# Side-chain substitutions in a nanobody against a cupin domain

The site on this cupin type-2 domain-containing protein, from unclassified Candidatus Tectomicrobia, poses a mixed chemical problem. Its strands and loops place backbone hydrogen-bonding groups beside hydrophobic side chains and charges of both signs, so a binder must cover nonpolar surface while finding partners for the polar groups it buries. All structures and effects on binding described here are computed predictions, not laboratory measurements.

Target sequence: MSGEGRPEGGRALAVNLGEMVRFVPGGISSRTVFKDERGQAILFCLAPGEDLLEHTAAHPAAVHILEGSGTFEMEGEVHPAAPGALFHLPARLPHAVRAEPGGKGLVFLLTMFFLPK

Starting nanobody (VHH, 122 residues): QVQLQESGGGLVQAGGSLRLSCAASGSISSINIGGWYRQAPGKEREFVATIDSDGYANYADSVKGRFTISRDNAKNTVYLQMNSLKPEDTAVYYCAVLARLESDPDEHRQYWGQGTQVTVSS

Structure prediction before any mutation:
């Protein structure tokens, strides 16, 4: 092992998220972009009209909208989800994400910040 | 290929209980998030409950205190215990999961079940 080795998942990365976009027809797919002991980033691709399951995550997260259009609901308010939008989610905040029906779908990056145990 | 099989629906009198089950089969290694949605005739599909991989649950306000979502990871199965049922709970109930694929551990897909009818008579 080199003396420069890092713990699992702690390495540099350069990717083009646009080149990773993959829609499944009438569905939702996601792909882990990176993960280490401090956090992870997941690329979500929602086909038009698809609802991502509402969930409560144990960790805080940031959601960056990259492509398409839809809605982001949190704390009883509905926000437009359009390129450039960013949503910060404290741990355990319920939220819902929907791709606009009849549109081009919705692509976003979800970055989770793992809390210390 | 992945299949979700819902069961446990049916006709029940108001005040009664039902337990829905949703078993995922096929080329998945685990369920990340499981959930239940429902759709009454002429209405949009609405959120009912979700449960994550750590067992944390979230509920729609209309069902809190009456419904309980749970999971059995060994069976890749999600459950919805519905108590104190009301006629307003009448709907087709859909299971949905965000599942990790066996073929690529970095990839997840969301799948929907075919739905199971729940009818609550007054």
């Amino acid at each position: 092992m080199s003396g420069e080795g890092r713990p699992e998942g702690g390495r540099a990365l350069a990717v083009n998220l646009g080149e990773m976009v993959r829609f499944v027809p009438g569905g939702i797919s996601s792909r882990t972009v990176f993960k280490d002991e401090r956090g992870q980033a997941i690329l979500f691709c929602l086909a038009p009209g698809e609802d991502l399951l509402e969930h409560t995550a144990a960790h805080p997260a940031a959601v960056h909208i990259l492509e398409g259009s839809g809605t982001f609901e949190m704390e009883g308010e509905v926000h437009p989800a359009a390129p450039g939008a960013l949503f910060h989610l404290p741990a355990r905040l319920p939220h819902a994400v929907r791709a606009e029906p009849g549109g081009k779908g919705l692509v976003f990056l979800l970055t989770m910040f793992f809390l210390p145990k | 290929q992945v299949q979700l099989q819902e069961s446990g629906g049916g006709l029940v009198q108001a005040g009664g209980s039902l337990r829905l089950s949703c078993a995922a089969s096929g080329s998945i290694s685990s369920i990340n998030i499981g959930g239940w949605y429902r759709q009454a005739p002429g209405k949009e599909r609405e959120f009912v409950a979700t449960i994550d991989s750590d067992g944390y649950a979230n509920y729609a306000d209309s069902v809190k205190g009456r419904f309980t979502i749970s999971r059995d990871n060994a069976k890749n199965t999600v459950y919805l215990q519905m108590n104190s049922l009301k006629p307003e709970d009448t709907a087709v109930y859909y299971c949905a999961v965000l599942a990790r694929l066996e073929s690529d551990p970095d990839e997840h897909r969301q799948y929907w079940g075919q739905g199971t009818q729940v009818t609550v008579s007054s």

Numbering runs sequentially along each chain and follows no antibody scheme. In the starting model, the binder's CDR3 lies along target strand I28 to T32, while its framework, CDR1 and CDR2 meet target loop D51 to H55. CDR2 also reaches target R92 and P94. Each round modifies the best design so far, and every substitution is in the binder.

## 1. I33Y, G35Y, L98I and D104H

In CDR1, I33 rests against target L53 and H55, and G35 grazes L53. In CDR3, L98 contacts target F44, and D104 forms a salt bridge with target R31.

For this variant, the predicted strength of binding shrinks sharply. No reliable pose emerges, so the new contacts are unknown. Two added tyrosines may crowd target L53, and histidine would probably forfeit the salt bridge, but these effects cannot be separated.

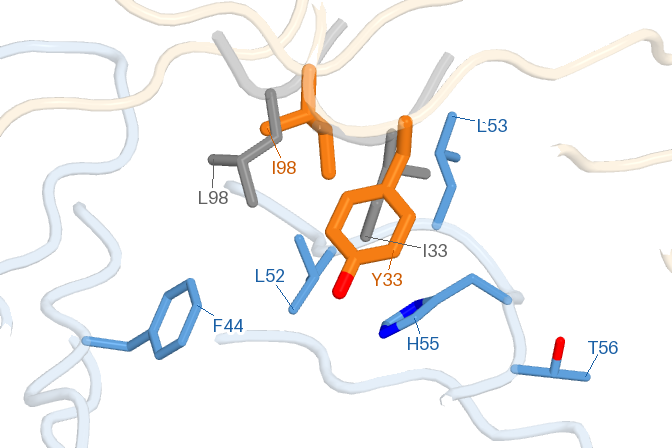
I33Y and L98I are shown near target F44, L53 and H55, with old side chains gray, new ones orange and target residues blue. Throughout, dashed lines are the polar contacts of just the one model drawn; the text goes by what most predictions agree on, which may be fewer bonds.

## 2. T50H, E107D, H108T and Q110H

T50 in CDR2 hydrogen-bonds to the backbone of target E54. In CDR3, E107 brushes the target strand, while H108 and Q110 pair backbone to backbone with target S30 and I28, respectively. Q110 also lies against target I28 and L53 and bonds to the backbone of D51 and L53.

The variant is predicted to bind far less strongly, and it cannot be placed with confidence. Rigid histidine rings at 50 and 110 may fail to reproduce the bonds to the target loop, although neither is tested alone.

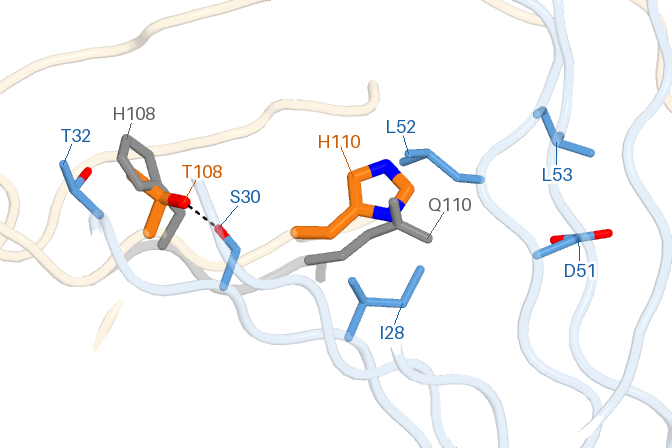
Q110H and H108T are shown with target I28, S30, D51 and L53.

## 3. R109K

R109 in CDR3 lies across target V24 and S29, close to the like charge of target R22.

With R109K in place, the binder is predicted to underperform the starting design. Lysine only skims target V24 and I28. Elsewhere, binder N58 loses its hydrogen bond to target E54, and binder W112 gains contact with target L53. Because the charge is unchanged, poorer packing is a plausible cause.

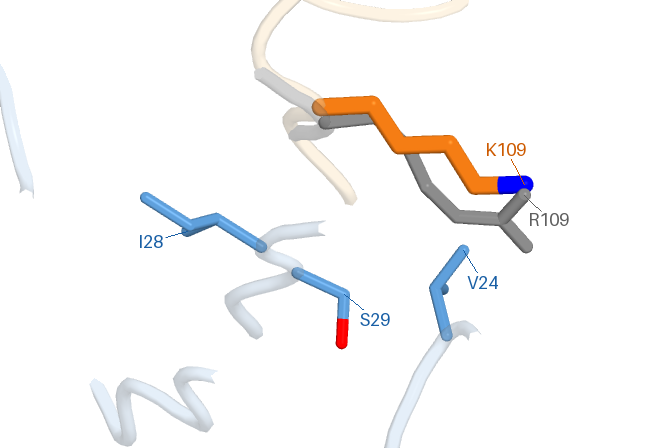
R109K is shown with target V24, I28 and S29.

## 4. H108R

H108 in CDR3 holds target S30 through a hydrogen bond between the two backbones.

For predicted binding to the target, H108R is beneficial, and it is carried forward. Arginine keeps the backbone pairing and adds a hydrogen bond to target T32. Binder D52 gains a salt bridge with target R92, binder Q110 meets target L52, and binder R109 no longer sits near target R22, although binder N58 loses its bond to target E54. The gain may owe as much to these wider adjustments as to the new bond.

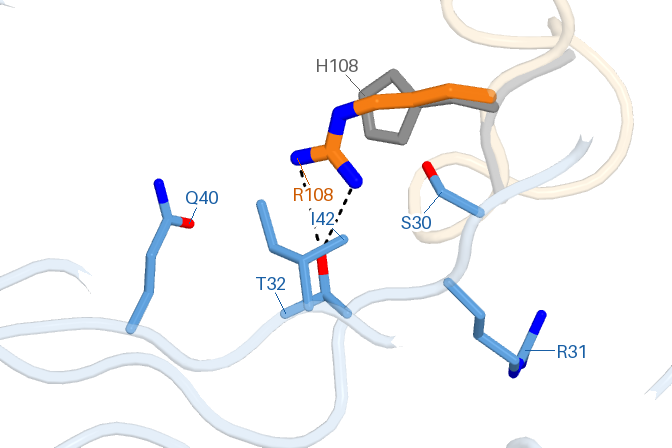
H108R is shown with target S30, R31 and T32.

## 5. D104S

D104 in CDR3 pairs its carboxylate with target R31.

For the D104S variant, the computed strength of binding falls below that of the best design so far. Serine finds no lasting partner, binder D106 loses contact with target R31, and binder R100 comes near the like charge of target K35. The salt bridge probably helps position this part of CDR3, which a short, neutral side chain cannot do.

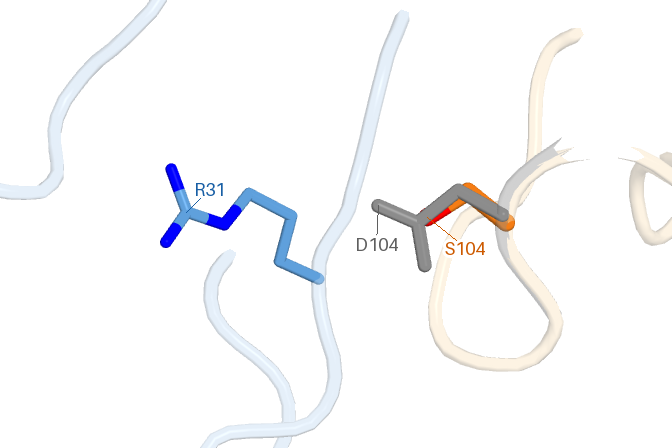
D104S is shown with target R31.

## 6. R109Q

The binder's R109 covers target V24 and S29.

The R109Q variant is expected to bind about as strongly as the best design so far, and it is not kept. Glutamine preserves both contacts, and binder E107 gains a salt bridge with target R22. Position 109 therefore appears not to need a positive charge.

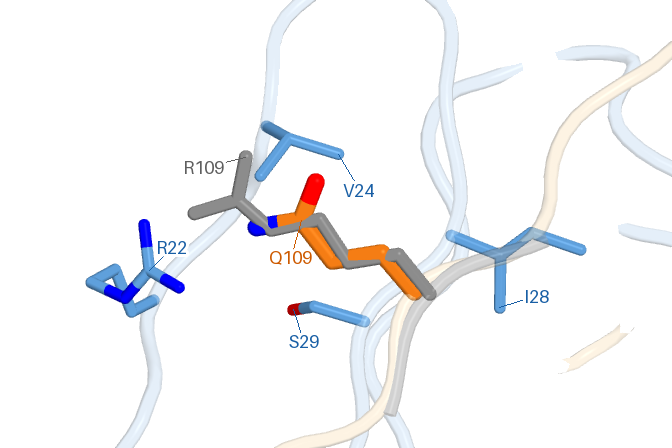
R109Q is shown with target R22, V24 and S29.

## 7. Y56E

In the best design so far, Y56 of CDR2 leans on target T56 and R92.

With Y56E in place, the binder is expected to fall far behind. Glutamate forms a salt bridge with target R92, but binder D52 loses its own. The bond from binder T50 to the target E54 backbone also disappears, as does the contact of binder N58 with target P94. The acid seems merely to replace an existing charge pair, at the cost of a ring that helps seat CDR2.

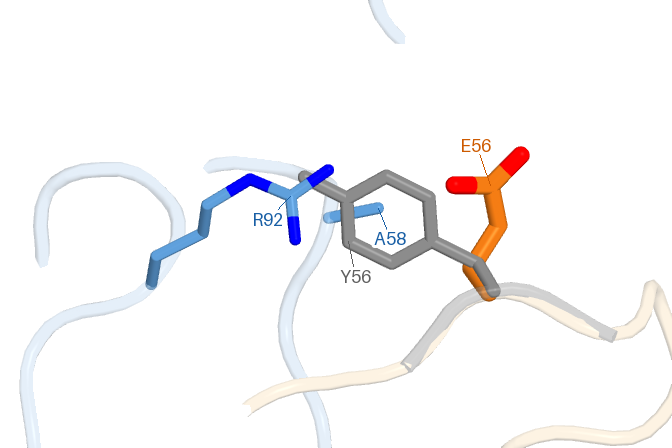
Y56E is shown with target A58 and R92, with the old binder laid onto the new pose.

## 8. D52Q, Y56D, N58Y and R109S

In CDR2, D52 pairs with target R92, Y56 contacts target T56 and R92, and N58 touches target T56 and P94. In CDR3, R109 rests on target V24 and S29.

For modelled binding, this combination is very harmful. Q52 bonds to the backbone of target T56, D56 takes over the salt bridge with R92, and Y58 spreads across target E54, H55, T56 and P94. S109 scarcely reaches the strand. Lost packing at 56 and 109 may outweigh the new contacts, though no single cause is isolated.

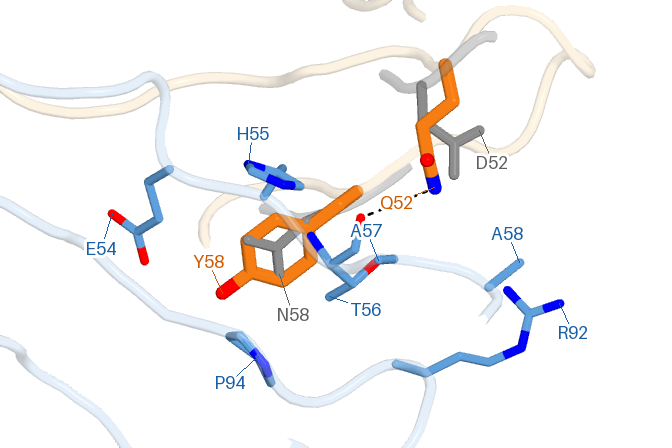
N58Y and D52Q are shown with target E54, T56, R92 and P94.

## 9. N58H

N58 in CDR2 sits against target T56 and P94, having lost its bond to target E54 in round 4.

For the N58H variant, the predicted strength of binding grows, and the substitution joins H108R in the best design so far. Histidine hydrogen-bonds to target E54 and contacts E54, T56 and P94. Binder T50 gains contact with target L53, while binder D106 loses contact with target R31. The imidazole probably suits this spot because it offers both a flat packing face and a polar nitrogen.

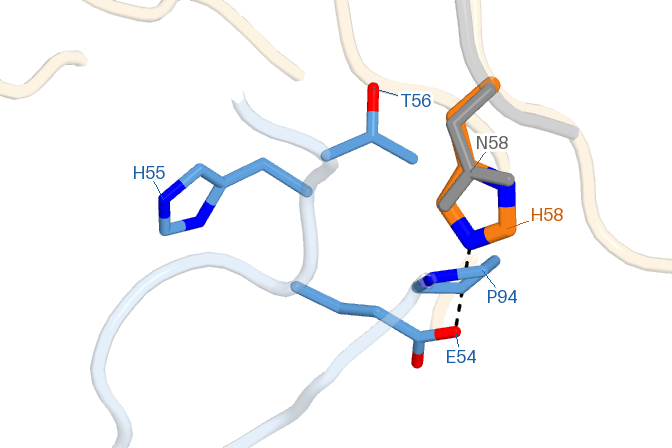
N58H is shown with target E54, H55, T56 and P94.

## 10. Y56D, H58V, L98I and R109E

Binder Y56 contacts target T56 and R92, and binder H58 engages target E54, T56 and P94. In CDR3, L98 now only grazes target F44 and L53, while R109 covers target V24 and S29.

The variant is predicted to bind much less strongly. D56 merely brushes target A58, V58 retains only target T56, and binder D52 loses its salt bridge. I98 meets target L53, binder E107 and E109 pair with target R22, and binder D106 and E107 contact target R31. These CDR3 gains apparently cannot offset the losses in CDR2.

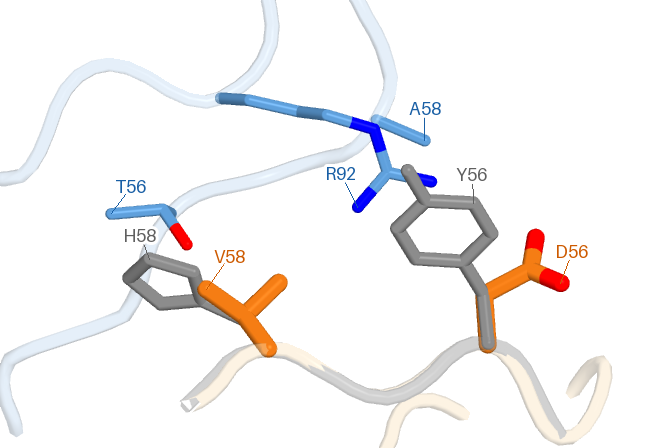
H58V and Y56D are shown with target T56, A58 and R92, with the old binder laid onto the new pose.

## 11. Y56E, H58E, R109Y and Q110H

Binder Y56 and H58 together cover target E54, T56, R92 and P94. Binder R109 lies on target V24 and S29, and Q110 links target I28 to the loop at D51 and L53.

With these substitutions in place, the binder is predicted to trail the best design so far by a wide margin. No trustworthy pose is found. Y56E is already damaging alone, and a glutamate at 58 could also repel target E54.

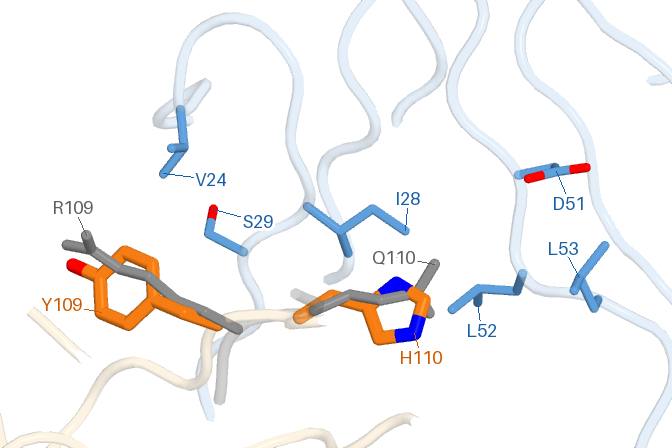
Q110H and R109Y are shown with target V24, I28, S29, D51 and L53.

## 12. I33P, V97I, D106E and R109G

I33 in CDR1 contacts target L53 and H55. In CDR3, V97 skims target L53, D106 rests on target T32 and pairs with its backbone, and R109 covers target V24 and S29.

For computed binding, the set is severely harmful. P33, I97 and E106 nevertheless keep the earlier contacts, while G109 retains only a faint touch on target I28. Removing the side chain at 109 is one plausible cause. Proline and glycine may also alter loop stability in ways that contacts do not reveal.

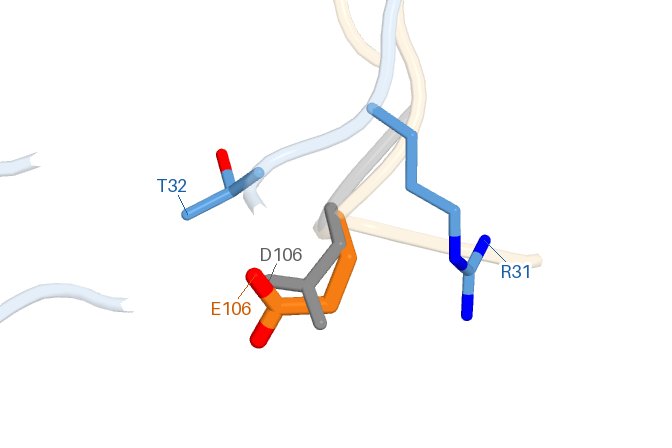
D106E is shown with target R31 and T32.

## 13. D54N, L98R, E107D and Q110V

Three of these binder residues make only glancing contacts: D54 in CDR2 with target A58 and R92, L98 with target F44 and L53, and E107 with target S30 and R31. Q110 bonds to both the target strand and the loop.

For this variant, the expected strength of binding drops steeply, and its placement is uncertain. Valine cannot form side-chain hydrogen bonds, and R98 would bring a charge beside hydrophobic target residues. Either could contribute.

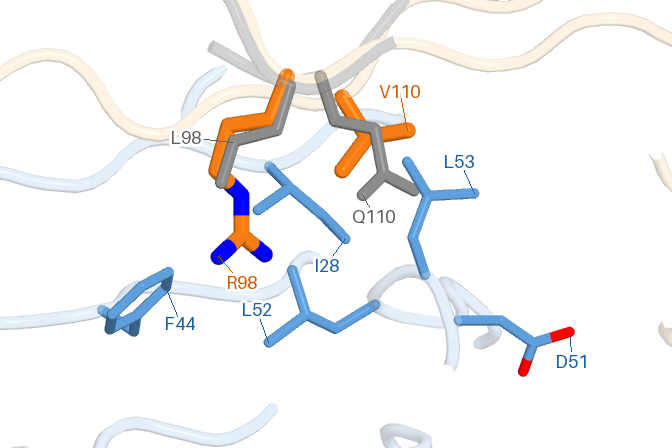
Q110V and L98R are shown with target I28, F44, D51 and L53, with the variant laid onto the earlier design's pose.

## 14. D54W

The binder's D54 lies at the fringe of the interface, just reaching target A58 and R92.

The D54W variant is predicted to bind less strongly than the best design so far. Despite its size, tryptophan makes no stable contact with the target. So little is lost that the contacts do not explain the decline.

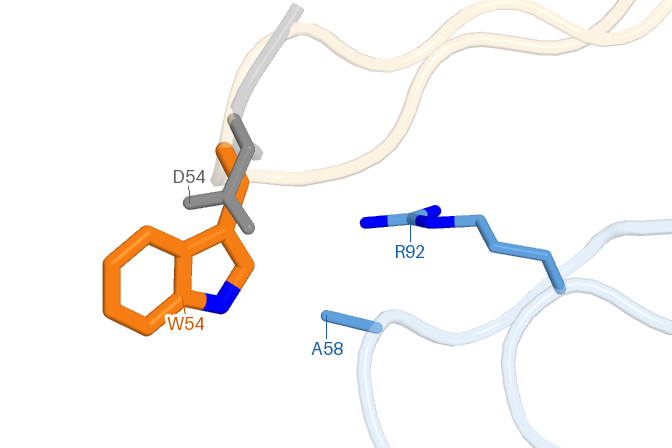
D54W is shown with target A58 and R92.

## 15. D106N

D106 in CDR3 lies against target T32, and their backbones share a hydrogen bond.

With D106N in place, the binder roughly matches the best design so far in predicted binding, and D106 stays. Asparagine keeps both interactions, which suggests that they depend on backbone position and not on negative charge.

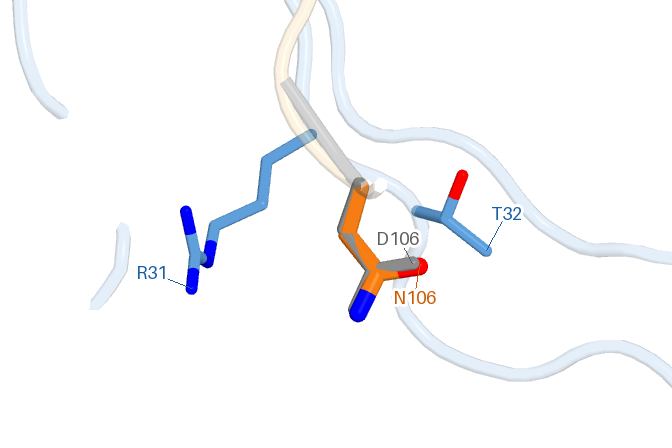
D106N is shown with target R31 and T32.

## 16. R109I

The binder's R109 extends over target V24 and S29.

For predicted binding, R109I is harmful. Isoleucine makes only marginal contact with target V24, I28 and S29. Hydrophobicity alone seems insufficient here, perhaps because a short, β-branched side chain cannot lie across this surface.

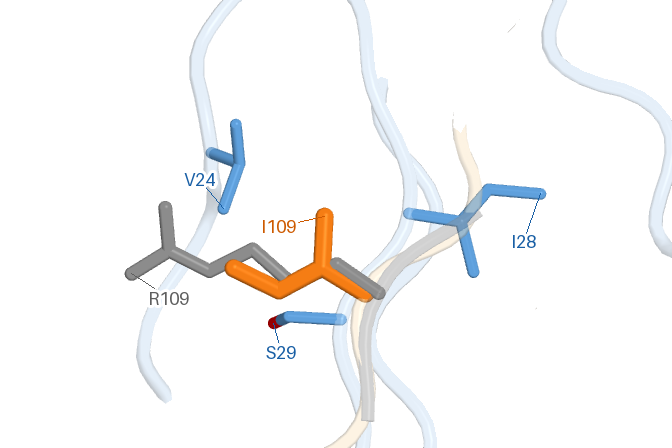
R109I is shown with target V24, I28 and S29.

## 17. V97F

V97, at the base of CDR3, has only slight contact with target L53.

For the V97F variant, the modelled strength of binding persists at about the same level, and the substitution is not adopted. Phenylalanine likewise only grazes target L53. Binder L98 gains packing against target F44, but framework R45 loses its salt bridge with target D51, and binder T50 loses contact with L53. These shifts may cancel, or each may matter little.

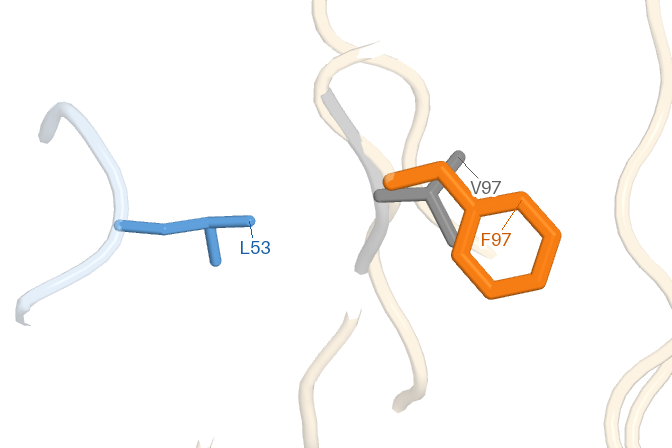
V97F is shown with target L53.

## 18. R108H

Binder R108 pairs with the backbone of target S30 and bonds to target T32. This substitution restores the starting residue, now alongside binder H58.

The R108H variant is expected to bind about as strongly, and R108 is retained. Histidine keeps the backbone pairing but loses the T32 bond, which thus seems dispensable. The predicted advantage of arginine in round 4 may depend on the rest of the interface.

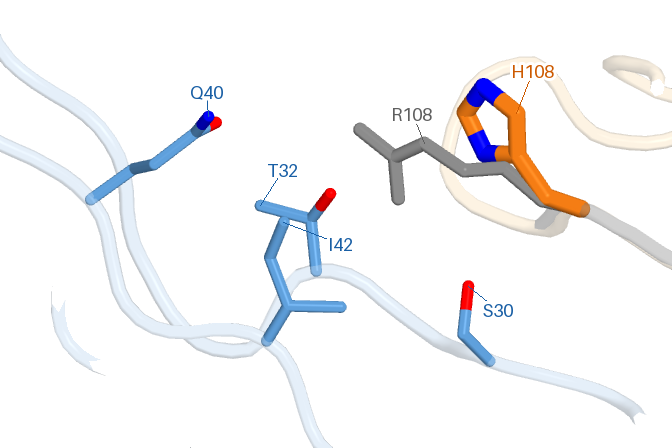
R108H is shown with target S30, T32, Q40 and I42.

## 19. T50S, E102P, R108Q and R109F

T50 in CDR2 touches target L53 and bonds to the backbone of target E54. In CDR3, E102 has no lasting target contact, R108 bonds to target S30 and T32, and R109 covers target V24 and S29.

With these substitutions in place, the binder is predicted to outperform the best design so far, and all four are kept. S50 preserves the bond to target E54, and P102 makes no steady contact. Q108 keeps the backbone pairing and trades the T32 bond for another to target S30. F109 lies on target V24 and S29, and binder E107 gains contact with target R31. A flat aromatic ring may suit the V24 surface, and proline may stiffen CDR3, but the gain cannot be assigned to any one substitution.

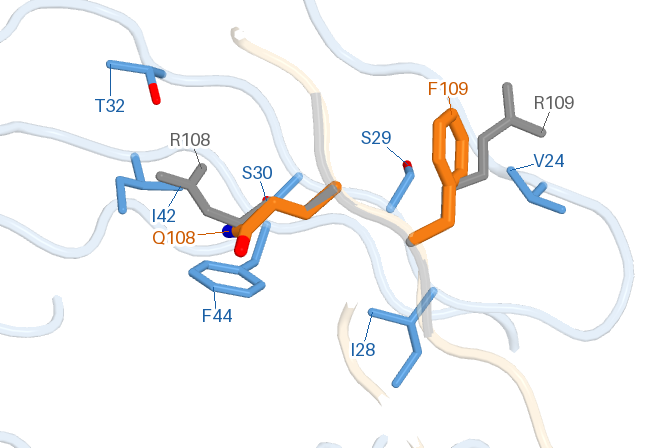
R108Q and R109F are shown with target V24, S29, S30 and T32.

## The final design and what the target favors

The round 19 variant is the best overall. It differs from the start by T50S, N58H, E102P, H108Q and R109F, has a confidently modelled interface, and is predicted to bind far better.

Final sequence: QVQLQESGGGLVQAGGSLRLSCAASGSISSINIGGWYRQAPGKEREFVASIDSDGYAHYADSVKGRFTISRDNAKNTVYLQMNSLKPEDTAVYYCAVLARLPSDPDEQFQYWGQGTQVTVSS

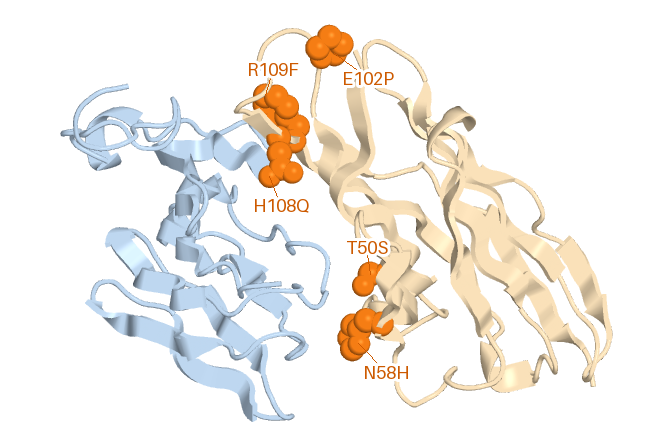
The final complex is shown with the target pale blue, the binder pale orange and the side chains that differ from the start as orange spheres.

The predictions favor a CDR3 whose backbone at 106, 108 and 110 pairs with target T32, S30 and I28. Position 106 accepts aspartate or asparagine, and 108 accommodates histidine, arginine or glutamine, depending on context. Glutamine at 110 also bonds to the target loop. Every variant replacing it fares far worse, though always with other substitutions present. An acid at 104 is favored opposite target R31. Position 109 calls for a side chain that covers target V24 and S29, as arginine, glutamine and phenylalanine do.

In CDR2, the predictions favor a small hydroxyl side chain at 50 for the target E54 backbone, aspartate at 52 for target R92, tyrosine at 56 against target T56 and R92, and histidine at 58 for target E54 and P94. Binder I33, Y37, F47 and A96 surround target L53 to H55, although their individual contributions are untested.

The predictions disfavor acids at 56, serine at 104, tryptophan at 54, and lysine or isoleucine at 109. At this site, a new salt bridge appears to be a poor trade when it costs established packing and hydrogen bonds.